Changing a nanobody against ATP synthase subunit delta

The target, F0F1 ATP synthase subunit delta from an uncultured Clostridium species: MYGFLDKRYALALYELAEEQSKVEDFIEDLREISSIIDESEDFKKILDNPKIGKKEKKKIFEDMFAGKTYDEIISFIGLLIDKGRISELDSMIEQFHLIYLERHSMLEGYVKSVIPLTDEEYDKLLGKLEKKYNKKVILKREIDKDILGGLYVKIGNEIMDGSLAGKYKAIRSVMFHSK

The starting nanobody: QVQLQESGGGLVQAGGSLTLSCAVSGLRFIDYILGWFRQAPGKEREFVAAIDGDNGITYYTDSVKGRFTISRDNAKNTVFLQMNSLKPEDTAVYYCAAQGYYSDYRPREESSYRYWGQGTQVTVSS

The predicted pose of the binder on its target:
């Protein structure tokens, strides 16, 4: 993760998007653009090539995305190209995302289970987490048969491992350490 | 920018089959839940089926379970609804929808969906 300069760039874009009530639209377009860049070996070579001028890099980007995203995003990417910081785009998208979560008093995480949770089970878990953190929680449902049973929950950096696999691993660790 | 376009609707006899398609652009399928809703004349729009683009977990309303199958092709950014054993009560406008990036993970709830197609008519004759 890059540092306070990435946060400053992300905040500037975030506030521009917020002024226009387009914050979610912006993050989705930024993620799509990043994905397209990552999938194009030719585009990555162009962006990384120091012999290609910044004006040409900006024109290539504009030709690819003009009319497909907001002018503010095109201008922002152009600024990153001008500053030689386009390689930090993903870090800035992550900072943009974190600003959203902070301003909306939200946490994100996931729950792993062997079989899909029912809506009732999910709602109970979500209610407990939101009470614990006093924040709205966005909790993705995932299936992971390797947990063998129970639930594995991660919120931010906190892990609540109530899985059978976690209990079994702990027992094995004690047995092997004793030997 | 996110866009959804349904196709494949039409007139079909009871007991018949139909496949709906939804072409999605402007989002990474793997990051979203995609769904189908329907609205019969004079009724509120109701949930039909949904699929998590990442892990493939599917959700169905009770009245279509066993008859309808939702699927996706992540390479083509397309969601499908295979409708078998169609009944006259399945007659409706069918809408493709996608959750927003910050939406709650409640795939059966209409309010969890930010992006909507224009709908495609399915008519099942007796």
């Amino acid at each position: 993760m890059y540092g306070f300069l990435d946060k400053r760039y992300a905040l500037a874009l975030y506030e521009l998007a917020e002024e226009q009530s387009k914050v979610e639209d912006f993050i989705e377009d930024l993620r799509e653009i990043s994905s397209i860049i990552d999938e194009s070996e030719d585009f990555k070579k162009i962006l990384d090539n120091p012999k290609i001028g910044k004006k040409e890099k900006k024109k290539i980007f504009e030709d690819m995305f003009a009319g497909k995203t907001y002018d503010e995003i095109i201008s922002f990417i152009g600024l990153l190209i001008d500053k030689g910081r386009i390689s930090e785009l993903d870090s800035m998208i992550e900072q943009f995302h974190l600003i959203y979560l902070e301003r909306h008093s939200m946490l994100e995480g996931y729950v792993k289970s062997v079989i899909p949770l029912t809506d009732e089970e999910y709602d109970k878990l979500l209610g407990k987490l939101e009470k614990k953190y006093n924040k709205k929680v966005i909790l993705k449902r995932e299936i992971d048969k390797d947990i063998l049973g129970g639930l594995y929950v991660k919120i931010g950096n906190e892990i609540m491992d109530g899985s059978l696999a976690g209990k079994y691993k702990a027992i094995r660790s004690v047995m092997f350490h004793s030997k | 920018q996110v866009q959804l376009q349904e196709s494949g609707g039409g007139l079909v006899q009871a007991g018949g089959s139909l496949t709906l398609s939804c072409a999605v652009s402007g989002l990474r399928f793997i990051d979203y839940i995609l769904g189908w809703f329907r609205q019969a004349p004079g009724k509120e729009r109701e949930f039909v089926a949904a699929i998590d683009g990442d892990n493939g977990i599917t959700y169905y309303t009770d009245s279509v379970k066993g008859r309808f199958t939702i699927s996706r092709d992540n390479a083509k950014n397309t969601v499908f609804l295979q409708m078998n054993s169609l009944k006259p009560e399945d007659t409706a406008v069918y809408y493709c929808a996608a959750q927003g990036y910050y939406s709650d993970y409640r795939p059966r709830e209409e309010s969890s969906y930010r992006y909507w197609g224009q709908g495609t008519q399915v008519t099942v004759s007796s």

The target site spans helices, including E24, E28, R31 and H97, and strands, including K136 and I138 through I143. Numbering is sequential along each chain, not by an antibody scheme. All structures and outcomes here are computed, not measured. Each mutant is compared with the baseline, the best design so far, and changes always refer to the binder.

Y32→F + Y102→N ranks far worse, with no reliable placement on the target. In CDR1, phenylalanine lacks the hydroxyl for a hydrogen bond to target E28. In CDR3, asparagine is probably too small to replace a ring that lies against target I27, H97, Y100, L101 and I138.

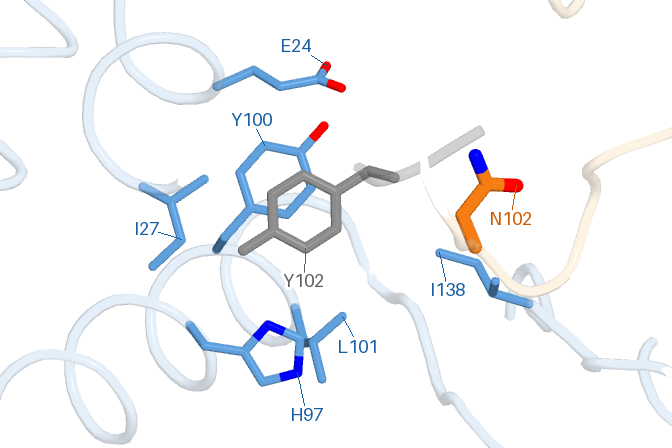
Y102→N overlaid on the baseline pose near target I27, H97 and Y100, with the old side chain gray, the new one orange and target residues blue. Throughout, dashed lines are the polar contacts of just the one model drawn; a bond that most other predictions lack is treated as absent in the text.

G100→E + Y102→S + R114→Q is predicted to be very harmful, leaving the binding mode uncertain. These CDR3 changes remove the same ring, bring an acid near target E24 and E28, and give up arginine's salt bridges to target E24 and D25.

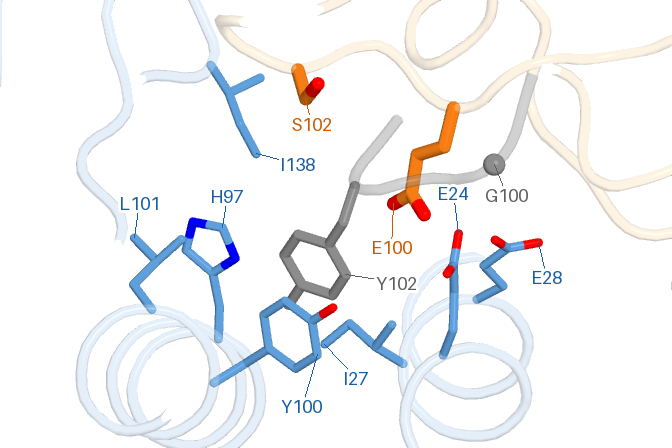
Y102→S and G100→E overlaid on the baseline pose near target E24, E28 and H97.

R28→I + D104→G + R106→G is far less likely to bind, by the model, and finds no dependable position. Removing R28 should ease repulsion from target R31, but the glycines forfeit salt bridges to target K136 and D123 and may loosen CDR3.

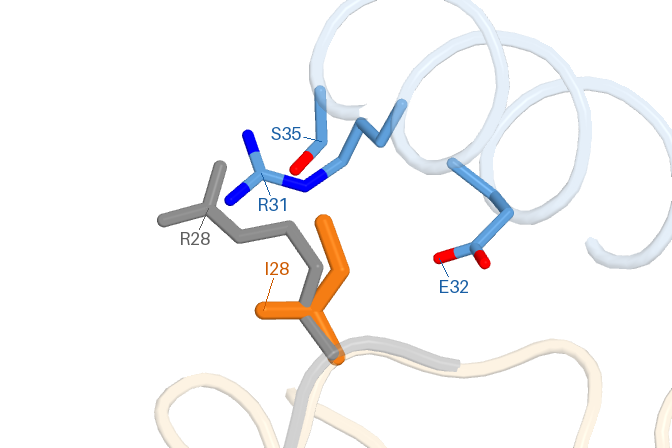
R28→I overlaid on the baseline pose near target R31, E32 and S35.

With Y101→K + R108→M, the modelled interface deteriorates sharply and no clear arrangement emerges. Lysine puts a positive charge where the ring meets target I27, E28 and R31, while methionine cannot keep the salt bridge to target D119.

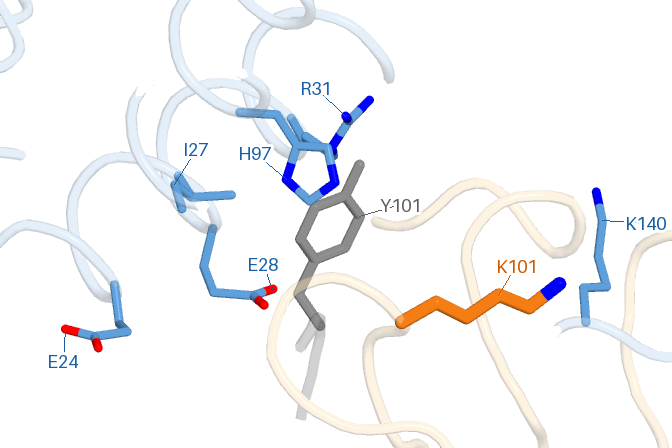
Y101→K with target I27, E28, R31 and K140.

D31→N + G100→L ranks better and becomes the baseline. In CDR1, N31 trades a salt bridge with target R31 for close contact with it and a hydrogen bond to target E32, plausibly because a neutral amide suits mixed charges. L100 rests against target E28, which glycine hardly reaches. The binder also shifts: its R28 leaves target R31 to pair with E39, its Y101 now meets target K140, and its Y102 meets target R31. Neither change can be credited alone.

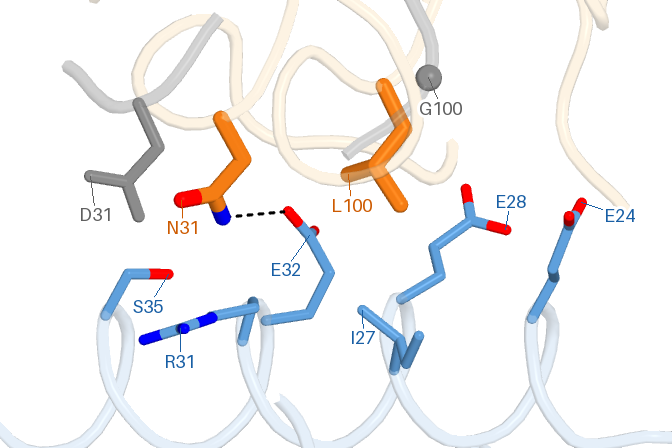
D31→N and G100→L with target E28, R31 and E32.

R28→T + Y101→T ranks worse. T28 hydrogen-bonds to target E32 but gives up the salt bridge to target E39. T101 only grazes target I138, apparently too short to cover target K140 as the ring does, and binder D52 loses its salt bridge to that lysine.

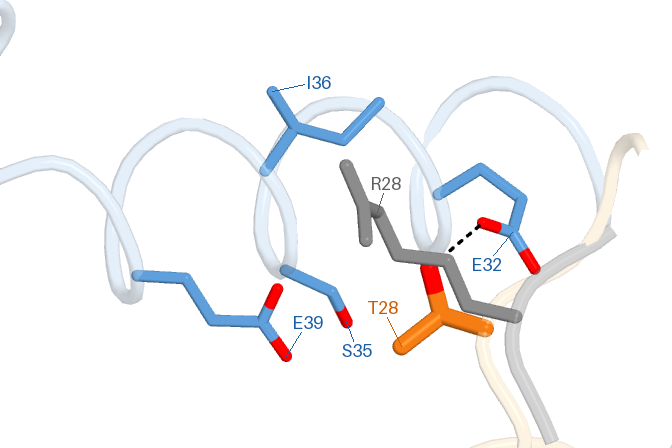
R28→T with target E32, S35, I36 and E39.

Y32→R + Y101→H is predicted to be strongly harmful. R32 forms a salt bridge with target E28, and H101 leaves target K140 to hydrogen-bond to E28 too. As the binder moves, its R114 loses target E28 and its N31 loses the hydrogen bond to target E32, so the new bonds may merely displace old ones.

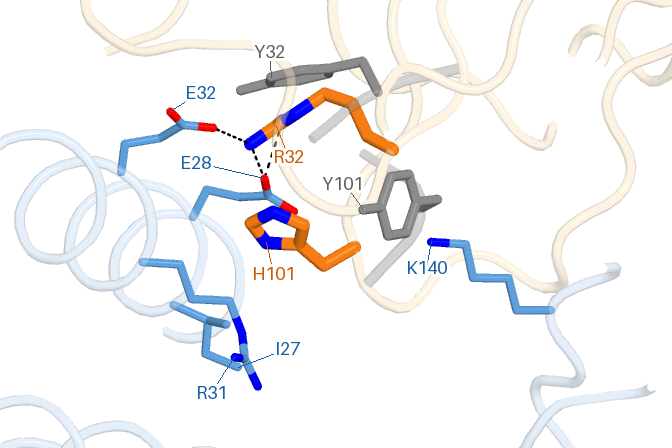
Y101→H and Y32→R with target E28, R31 and K140.

N55→P + Y102→Q ranks much worse, and its position is unresolved. In CDR2, proline cannot reproduce asparagine's hydrogen bond to the backbone of target R141. Glutamine takes away the flat surface lying against target R31.

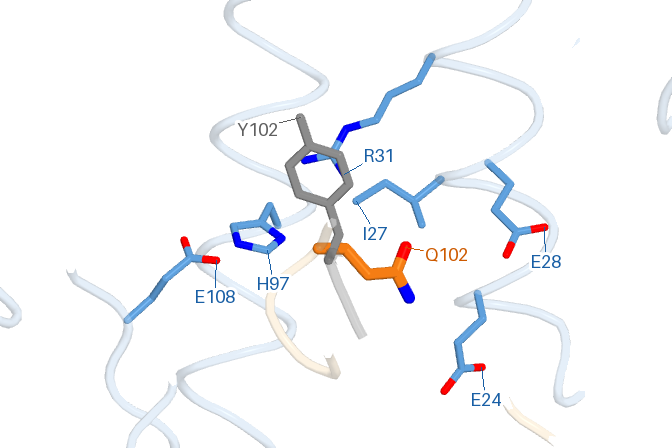
Y102→Q with target I27, R31 and H97.

With R28→T + S103→V, the modelled interface improves, and both changes enter the baseline. T28 again hydrogen-bonds to target E32 and touches S35. V103 nestles against target E24, I27 and Y100, where serine makes little contact, and binder Y102 gains a backbone hydrogen bond to target H97, although binder D52 loses its salt bridge. Since R28→T also appears in a lower-ranked mutant, its companion seems to matter: here the Y101 ring stays and valine fills a partly hydrophobic patch.

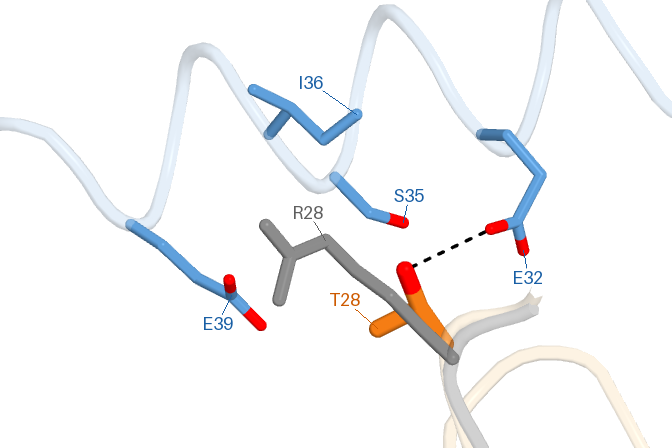
R28→T with target E32, S35, I36 and E39.

L100→R + Y102→L + D104→Y is much less likely to bind, by the model, with no trustworthy complex. Arginine might be expected to suit target E28, but it could crowd that spot. The mutant also gives up the ring against target R31 and H97 and the salt bridge to target K136.

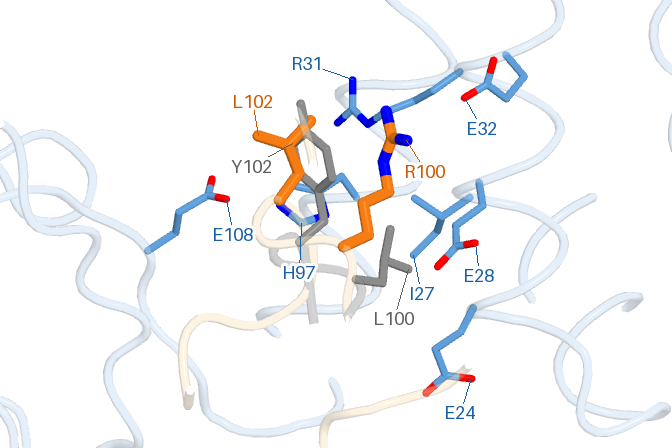
L100→R and Y102→L with target E28, R31 and H97.

I30→R + Y59→F + Y105→L is predicted to be helpful, and all three changes are carried forward. Where isoleucine just brushes target S35, R30 in CDR1 hydrogen-bonds to it and reaches D38 for a salt bridge. F59 in CDR2 keeps the contact with target R141. L105 in CDR3 lies against target I138 and K140 instead of L139 and K140, and binder D52 regains its salt bridge to target K140. The arginine offers the most visible gain, though its effect is not isolated.

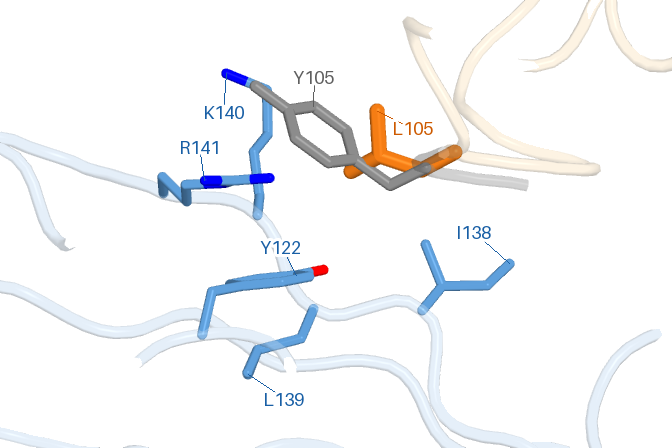
Y105→L with target I138, L139 and K140.

L27→I + Y115→R ranks far worse. Either residue at binder position 27 scarcely reaches target E32. R115 forms salt bridges with target D25 and E28, replacing tyrosine's hydrogen bond and ring contact with E28. Meanwhile binder N31 loses its hold on target R31, and binder Y32 its contact with target E32, suggesting that extra charge pairing does not make up for a looser CDR1.

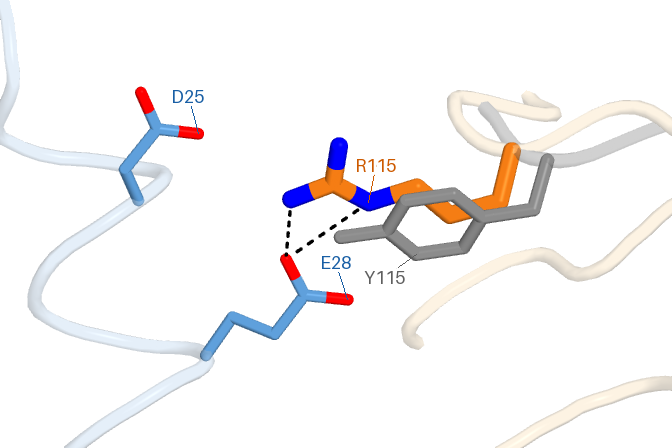
Y115→R with target D25 and E28.

For R30→Y + L100→R + Y102→E, the modelled interface deteriorates badly and the binder has no settled placement. Tyrosine cannot form the salt bridge to target D38, arginine again replaces the leucine against target E28, and glutamate substitutes a charge for the ring beside target R31 and H97.

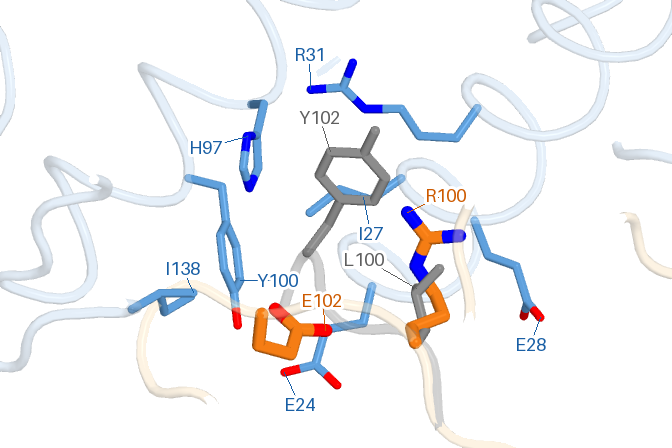
Y102→E and L100→R overlaid on the baseline pose near target E28, R31 and H97.

N55→Y + R114→H is predicted to be very harmful, with no convincing binding mode. Tyrosine may be too bulky to bond to the backbone of target R141. Histidine, shorter and mostly neutral, is a poor substitute for an arginine bridging target D25 and E28.

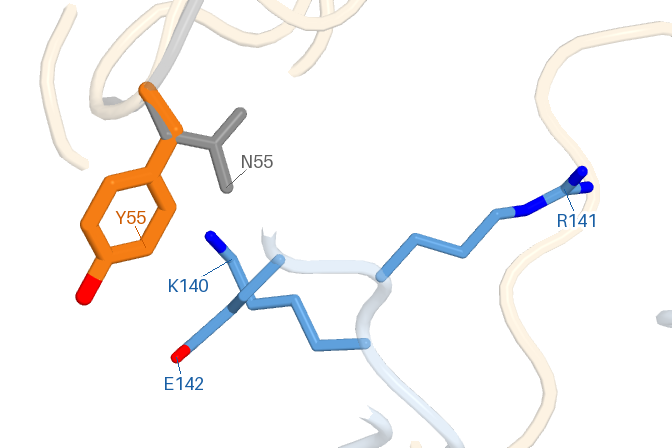
N55→Y overlaid on the baseline pose near target K140, R141 and E142.

F59→L + Y101→W + Y102→F ranks much worse and cannot be placed reliably. Leucine removes the ring against target R141, tryptophan adds bulk at target K140, and phenylalanine drops a hydroxyl near target R31 and H97. Keeping both CDR3 positions aromatic is not enough here, but the contacts do not identify the cause.

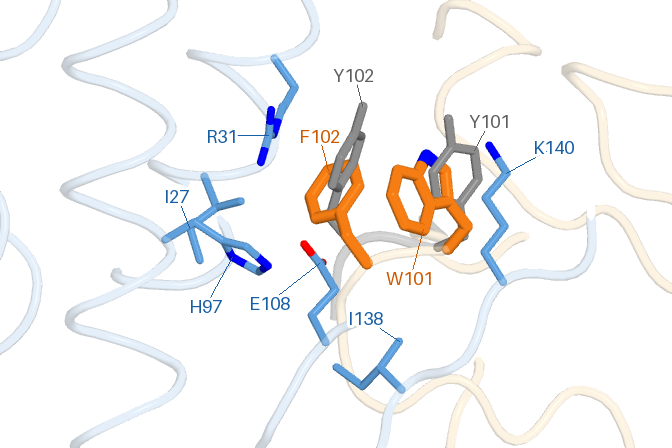
Y102→F and Y101→W with target R31, H97 and K140.

D52→N + L105→P is far less likely to bind, by the model. N52 has no lasting target contact, and P105 keeps target I138 but loses K140. Binder D54 also loses its salt bridge to target K140, so the drop may reflect weakened contacts all around that lysine.

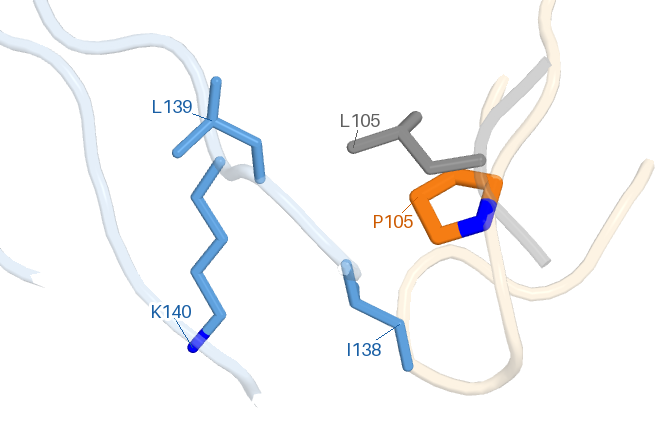
L105→P with target I138, L139 and K140.

F59→Y + Y101→D ranks far worse. The restored tyrosine still touches target R141, while D101 replaces ring contact with a salt bridge to target K140. Binder N31 loses its contacts with target R31, and binder Y102 no longer lies against target H97. With binder D52 and D54 already serving that lysine, another acid may be worth less than the ring.

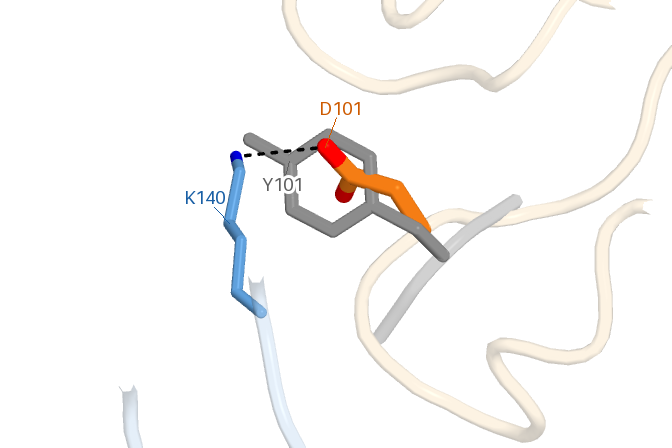
Y101→D with target K140.

The best design carries R28→T + I30→R + D31→N + Y59→F + G100→L + S103→V + Y105→L. It ranks far better than the start, and its interface is predicted with confidence.

Its sequence is: QVQLQESGGGLVQAGGSLTLSCAVSGLTFRNYILGWFRQAPGKEREFVAAIDGDNGITFYTDSVKGRFTISRDNAKNTVFLQMNSLKPEDTAVYYCAAQLYYVDLRPREESSYRYWGQGTQVTVSS

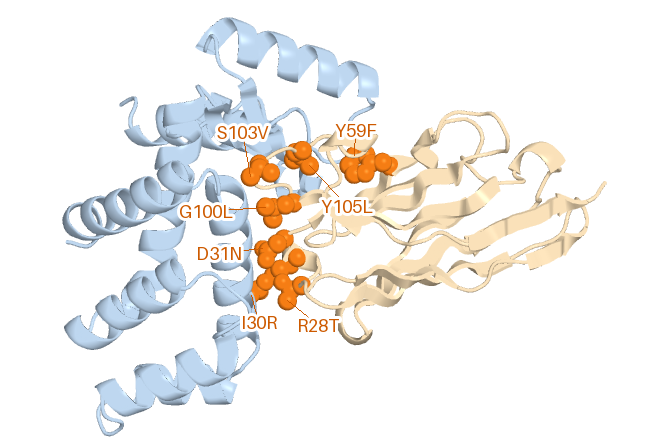
The final complex, with the target pale blue, the binder pale orange and side chains that differ from the start as orange spheres.

On the target's helices, the predictions favor small polar binder residues at 28 and 31 for target E32 and S35, and arginines at binder 30 and 114 for target D38, D25 and E28. They favor binder Y32, L100 and Y115 around target E28, binder V103 against target I27 and Y100, and binder Y102 against target R31 and H97.

Along the strands, they favor surrounding target K140 with binder D52, D54, Y101 and L105. Binder N55 bonds to the backbone of target R141 while binder I57 and F59 lie against that residue, and binder D104 and R108 pair with target K136 and nearby helical D119.

The predictions argue against replacing binder Y101 or Y102, stripping established charge pairs from CDR3 or from around target K140, and trading interface tyrosines for new salt bridges. Because every mutant combines changes, these are patterns across designs rather than proven effects of single residues.